# Binder variants against a Paenibacillus Knr4/Smi1-like domain-containing protein

Target, a Knr4/Smi1-like domain-containing protein from Paenibacillus: MSKLITASLEALKKVIYNNKNFSIQRNLGFQLTCRFSFSKPVLLKEIKDFEAETELKLPEDYKFFLSLHNGMELYKDVEESAPHWHIFGVDEILDALEKFPTPEHVYVIAKFSETLICVNSDYVKQGRKDYLFDQSIYTSARDNGEPLNLSFELWLDRLLVSQGDQFWLWNGITPENLNKYFP

Starting minibinder: LEEQLRRVERYVEELLAIGKMLLKDVDEAFEMLYDFVKRHLAPNFPEYLEEAEAIRDEPDKDEADRRARLLFRHILSIVLRVFLRRRYARRQQ

Computed backbone of the complex, before any changes:
């Protein structure tokens, strides 16, 4: 049981309680009205079938998340014109193995536009907690991506605190300097 | 606003072409990315050109390719953020 995942999700749900539409600050200062969806819990059989068939290992904190929600969508633009975070349930992880060519020991658990959040299954089997990497849909087949040095529960907490920002990208990107990038 | 949006749309198109090339020929894709960085980022953000130069000088081919893909991903993310910000600004006028 992960106390951090429980606390992070309860805090989020408390903030969005009774509000199907929730306003956030996106893109370093731009406001976005968004929605959230939370899938029903995974069946234990689905986890067991996934690991047996793929020979990949799901992290224990991710399995706990799946026991609460077999996937979720975060910060979905109500006007449907912006990308949002999709955290994968088991079937979506399976679909992603076919859709996004990753190294044999890597699988995708989340997506935001071209950004993939991936798990190194070998690290999970070794008991490591720093198993997350980011990758791009354009580079995933030949590259191990950039280590986040985070577990899912830590990544999720930071993602929710930053309201869906890609907090691990290069430091120094602000609303003001973003305007300088491509005047 | 419309001119700014059209301009960044062209940058998105350039980066998507680089992305498609990354799947075919990483060396050609890197040269395209290097040229993109030099033209569009270096004047205000010389650190991106410095990274591109470091990648070109990296003797470990696998490491150079990894860094090139990472650089591409970071730049694409920034361009897409600018694009979305300008599209939202137009949407809210």
């Amino acid at each position: 049981m992960s106390k951090l995942i429980t606390a992070s999700l309860e805090a989020l749900k408390k903030v969005i309680y009774n509000n199907k539409n929730f306003s956030i600050q996106r893109n370093l200062g731009f406001q976005l009205t968004c929605r959230f969806s939370f899938s029903k819990p995974v069946l234990l059989k689905e986890i067991k079938d996934f690991e047996a068939e793929t020979e990949l290992k799901l992290p224990e904190d991710y399995k706990f998340f799946l026991s609460l929600h077999n996937g979720m969508e975060l910060y979905k633009d109500v006007e449907e014109s912006a990308p949002h975070w999709h955290i994968f349930g088991v079937d979506e992880i399976l679909d992603a193995l076919e859709k996004f060519p990753t190294p044999e020991h890597v699988y995708v658990i989340a997506k935001f536009s071209e950004t993939l959040i991936c798990v190194n299954s070998d690290y999970v089997k070794q008991g490591r907690k720093d198993y997350l990497f980011d990758q791009s849909i354009y580079t995933s087949a030949r590259d191990n991506g950039e280590p986040l040095n985070l577990s899912f529960e830590l990544w999720l907490d930071r993602l929710l605190v930053s309201q869906g920002d890609q907090f691990w990208l290069w430091n120094g990107i602000t609303p003001e300097n973003l305007n300088k990038y491509f005047p | 606003l419309e001119e700014q949006l059209r301009r960044v749309e062209r940058y998105v198109e350039e980066l998507l072409a680089i992305g498609k090339m990354l799947l075919k020929d990483v060396d050609e894709a890197f040269e395209m990315l290097y040229d993109f960085v030099k033209r569009h980022l270096a004047p205000n953000f010389p650190e991106y050109l410095e990274e591109a130069e470091a990648i070109r000088d990296e003797p470990d081919k696998d490491e150079a390719d990894r860094r090139a893909r990472l650089l591409f991903r970071h730049i694409l993310s920034i361009v897409l953020r600018v694009f979305l910000r300008r599209r939202y600004a137009r949407r809210q006028q």

All structures and binding outcomes described here were computed, not measured.

## R66K and L80F

The R66K, L80F variant's predicted binding roughly paralleled that of the starting design, which remained the running best. Neither binder could be placed reliably on the target, so there were no contacts to compare.

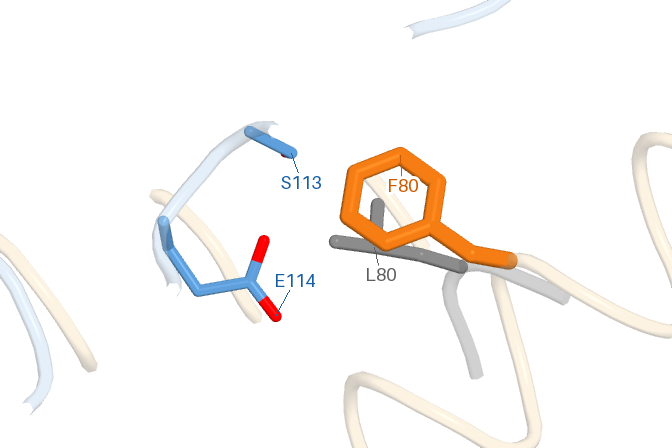
L80F near target Ser113 and Glu114, with the old side chain gray, the new one orange and target residues blue. These views use one predicted model apiece and draw its polar contacts as dashes; the description keeps to bonds found in a majority of the models.

## L16I and R86M

L16I with R86M was a predicted setback and was dropped. The substitutions moved a side-chain branch in binder helix 1 and removed a charge from helix 4. With both poses uncertain, the cause was unclear.

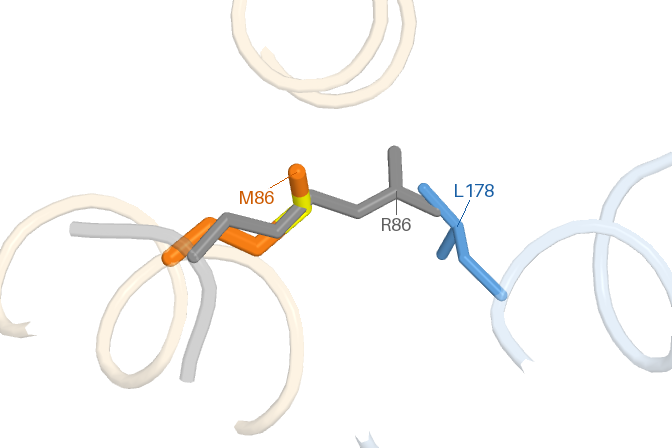
R86M near target Leu178, with the old binder laid onto the new pose.

## L16F and R85D

According to the prediction, L16F and R85D made the binder far better at holding the target, and this variant became the running best. A well-defined pose appeared: binder Phe16 packed against target Glu114 and Tyr138, while binder Asp85 hydrogen-bonded to target Asn27. An acid plausibly suited the neighborhood of target Arg26 better than another arginine, though neither substitution could be credited alone.

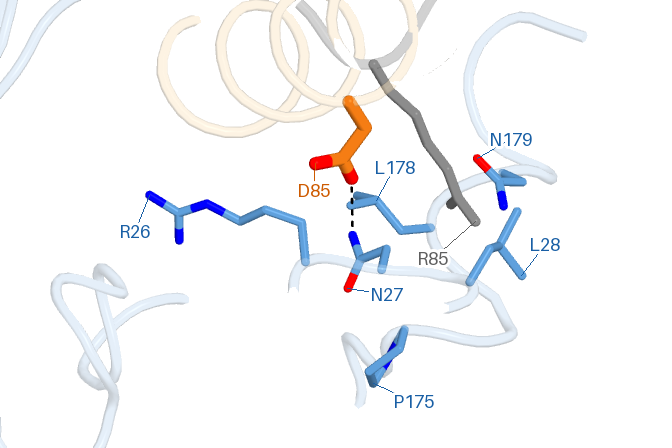
R85D among target Arg26, Asn27, Leu28 and Leu178.

## L70A and R87E

L70A and R87E were expected to improve binding, and both were carried forward. In binder helix 4, Leu70 had rested against target Glu146, which alanine only grazed. Binder Glu87 hydrogen-bonded to target Ser81, whose backbone the arginine had bonded.

Elsewhere, binder Phe45, Arg73 and Arg81 gained contacts with target Asn177, Gly145 and Ile173, respectively, while binder Val82 left target Leu178. Trimming a hydrophobic group beside an acid may have let the helix settle, but that effect was not isolated.

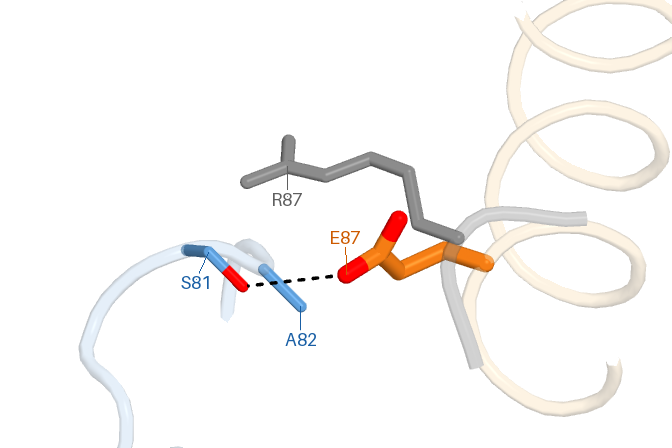
R87E beside target Ser81 and Ala82.

## V79N and D85I

The V79N, D85I variant was predicted to associate far less readily than the running best and was discarded. Binder Val79 had packed against target Phe182, and binder Asp85 had engaged target Asn27 and Leu178. No reliable pose remained, perhaps because a nonpolar contact had become polar and a hydrogen-bonding side chain had become nonpolar.

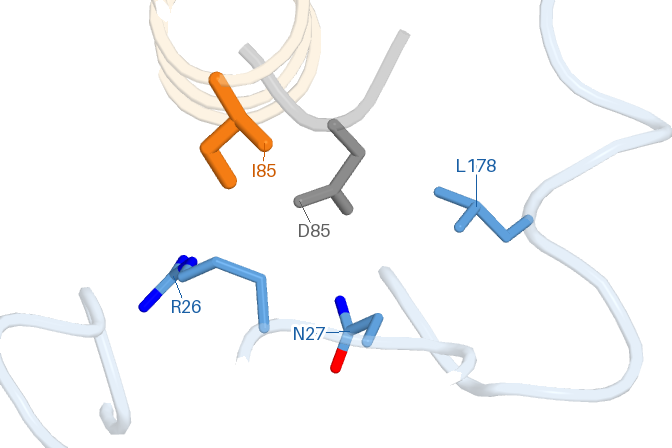
D85I laid onto the earlier pose, near target Arg26, Asn27 and Leu178.

## F45D and Y88L

In modelled binding, the F45D, Y88L variant greatly underperformed the running best and was set aside. The binder's loop residue Phe45 had lain against target Asn177, Lys180 and Tyr181, and binder Tyr88 against target Arg26, Phe30 and Leu32. Removing both rings probably cost broad packing surfaces, and the binder's placement became uncertain.

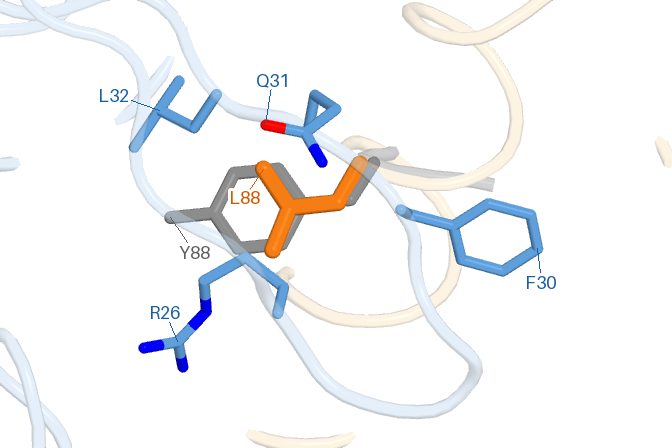
Y88L laid onto the earlier pose, near target Arg26, Phe30, Gln31 and Leu32.

## R69K and R90L

R69K with R90L was a large predicted setback and was not kept. Binder Arg69 had formed a salt bridge with target Asp143 and leaned on target Thr139 and Arg142, whereas binder Arg90 had only brushed target Glu79. The variant lacked a dependable pose. Lysine preserved the charge but may have lacked the necessary reach, although R90L could also have contributed.

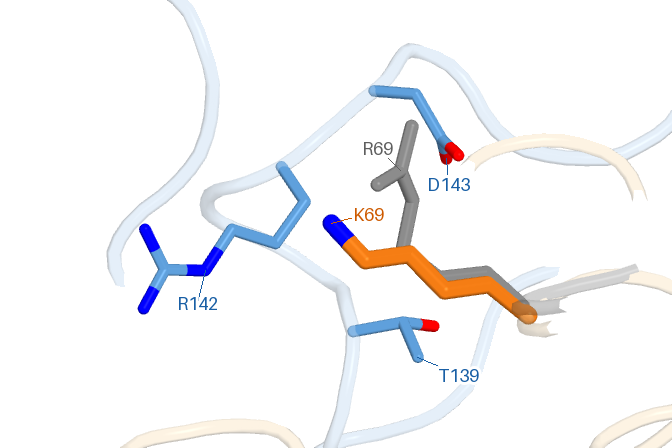
R69K laid onto the earlier pose, near target Thr139, Arg142 and Asp143.

## D85A and R86L

According to the prediction, D85A and R86L made the binder far worse at holding the target, so the running best stood. Binder Ala85 touched target Leu28 but lacked aspartate's hydrogen bond to target Asn27. Binder Leu86 met target Leu178, replacing arginine's hydrogen bonds to the backbone of target Tyr181 and Phe182.

Binder Phe36, His40 and Leu41 also lost contacts with that aromatic pair. New packing against target Glu114 and Leu169 apparently did not compensate.

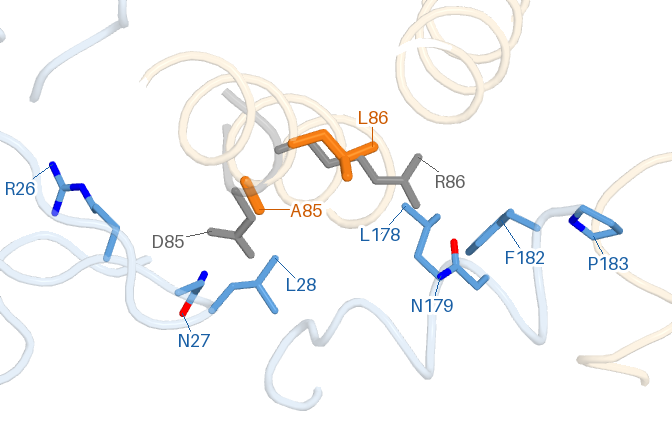
D85A and R86L near target Asn27, Leu28, Leu178 and Phe182.

## K20R and L41V

K20R and L41V were expected to weaken binding sharply and were dropped. Binder Lys20 had scarcely reached target Tyr138, while Leu41, in binder helix 2, had nestled against target Tyr181 and Phe182. The shorter valine may have left a gap there, but the variant's pose was too uncertain to confirm this.

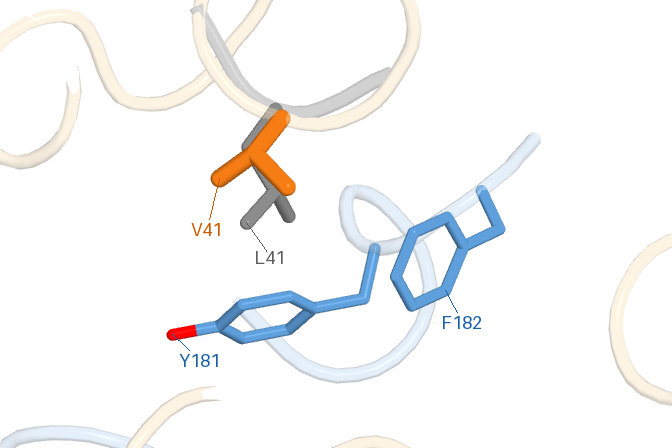
L41V laid onto the earlier pose, near target Tyr181 and Phe182.

## L23F and D85E

The L23F, D85E variant was computed to associate far less readily than the running best and was not retained. Binder Leu23 had packed against target Tyr138 and hydrogen-bonded through its backbone to target Arg142. The variant had no clear placement. Phenylalanine may have crowded that site, or the longer glutamate may have spoiled the bond from binder position 85 to target Asn27.

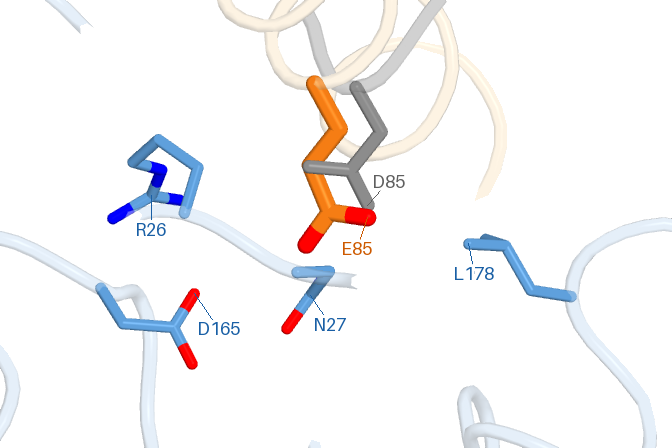
D85E laid onto the earlier pose, near target Arg26, Asn27, Asp165 and Leu178.

## L22R and R66N

The L22R, R66N variant's predicted binding fell far below that of the running best, which stayed in place. Binder Leu22 had only skimmed target Tyr138, Thr139 and Arg142, as binder Arg66 had target Asp143 and Glu146. Such light contacts did not explain why the pose became unreliable.

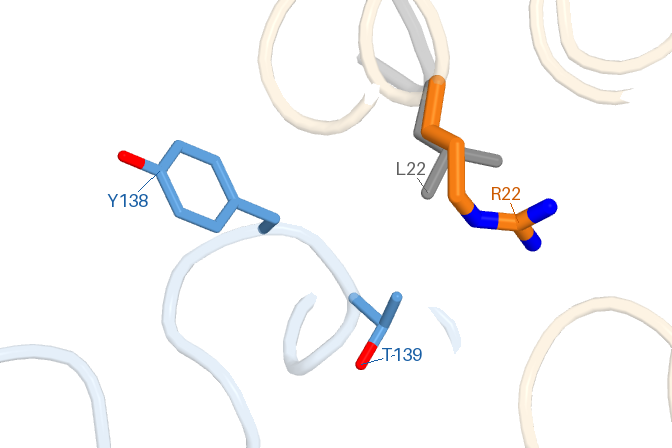
L22R near target Tyr138 and Thr139.

## F72H and R73S

F72H with R73S was a severe predicted setback and was discarded. Binder Phe72 had packed against target Tyr138. Binder Arg73 had hydrogen-bonded to target Gln135 and Thr139 and formed salt bridges with target Asp143 and Glu146. No trustworthy pose remained: serine was presumably unable to sustain that network, and histidine offered a smaller, more polar ring.

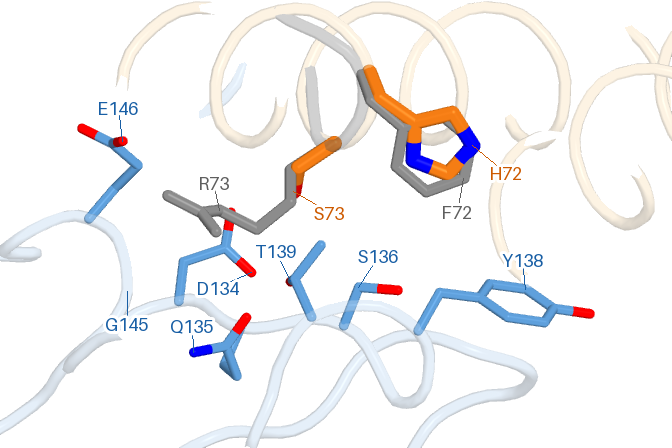
F72H and R73S laid onto the earlier pose, near target Gln135, Tyr138, Thr139 and Glu146.

## F16R and R86L

According to the prediction, F16R and R86L made the binder better at holding the target, and both joined the running best. Binder Arg16 traded phenylalanine's packing against target Glu114 and Tyr138 for a salt bridge with that glutamate. Binder Leu86 made no lasting contact, giving up arginine's bonds to the target backbone, and binder Phe36, Leu41 and Tyr48 lost contacts with target Tyr181 or Phe182.

The new charge pair plausibly outweighed those losses. Tolerance of R86L here also suggested that D85A had been the more harmful partner in their earlier pairing.

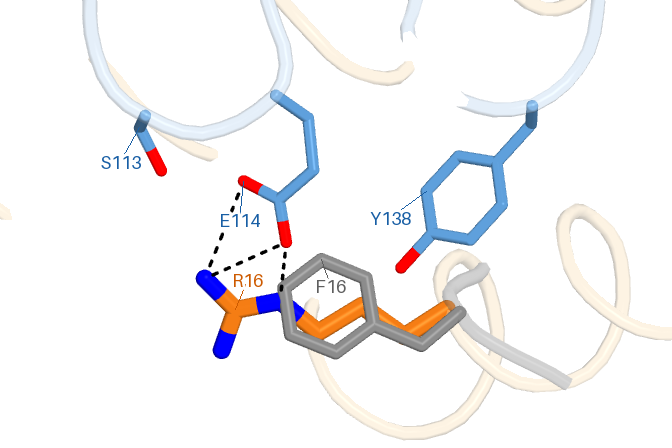
F16R near target Ser113, Glu114 and Tyr138.

## I78F and R81Y

I78F and R81Y were expected to weaken binding and were not kept. Binder Ile78 had fitted among target Leu169, Ile173 and Tyr181, of which phenylalanine retained only Ile173. Binder Tyr81 replaced a salt bridge to target Asp165 with hydrogen bonds to that residue and target Asn27, while binder Asp85 lost its own bond to the asparagine. The rings seemed to displace better-matched interactions.

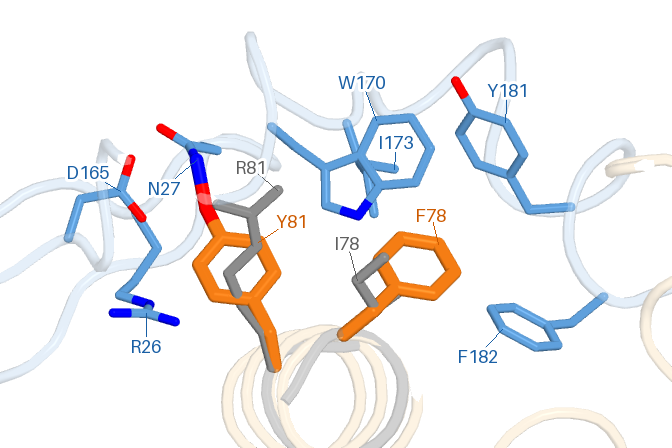
I78F and R81Y near target Asn27, Asp165, Ile173 and Tyr181.

## F45A and A89F

The F45A, A89F variant was predicted to associate about as readily as the running best and did not replace it. Binder Ala45 kept contact with target Tyr181 but lost target Lys180, and binder Phe89 met target Phe30 just as alanine had. Either both positions tolerated a change in size, or opposing effects cancelled.

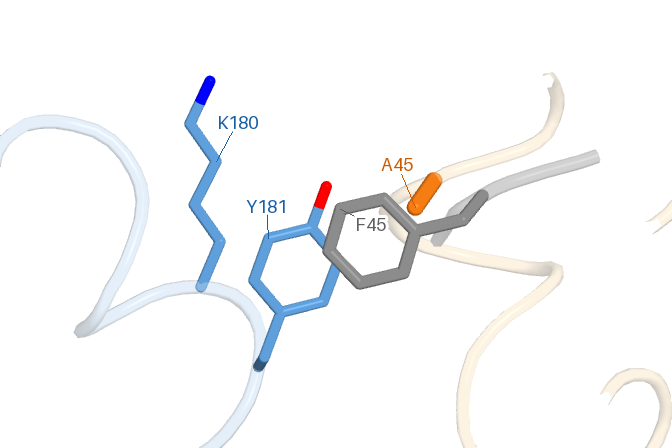
F45A beside target Lys180 and Tyr181.

## The overall best design

The best design carried L16R, L70A, R85D, R86L and R87E relative to the start and was predicted to bind far better, with a confidently modelled interface.

Final sequence: LEEQLRRVERYVEELRAIGKMLLKDVDEAFEMLYDFVKRHLAPNFPEYLEEAEAIRDEPDKDEADRRARALFRHILSIVLRVFLDLEYARRQQ

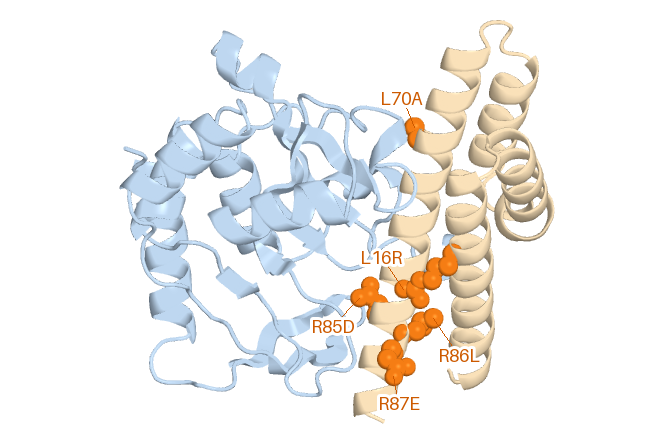
The final complex, with the target pale blue, the binder pale orange and side chains differing from the start as orange spheres.

## What the predictions favored

The predictions favored an interface carried mainly by binder helix 4, with arginines facing the target's acids. Binder Arg69 and Arg73 served the patch formed by target Asp143 and Glu146, beside a small residue at binder position 70. Binder Arg81 paired with target Asp165, binder Arg91 with target Asp77 and Glu79, and Arg16 of binder helix 1 with target Glu114. Binder position 85 instead favored a short acid, aspartate, directed at target Asn27.

Aliphatic side chains at binder positions 41, 78, 79 and 82 covered the nonpolar surface around target Leu169, Ile173, Tyr181 and Phe182. Binder Leu23 and Phe72 packed against target Tyr138, and the ring of binder Tyr88 against target Arg26 and Leu32.

Because substitutions came in pairs, these individual preferences remained inferences. The predictions argued against shortening binder Arg69 or Arg73, replacing binder Asp85 even with glutamate, putting rings at binder positions 23, 78 or 81, and making the main hydrophobic contacts smaller or more polar.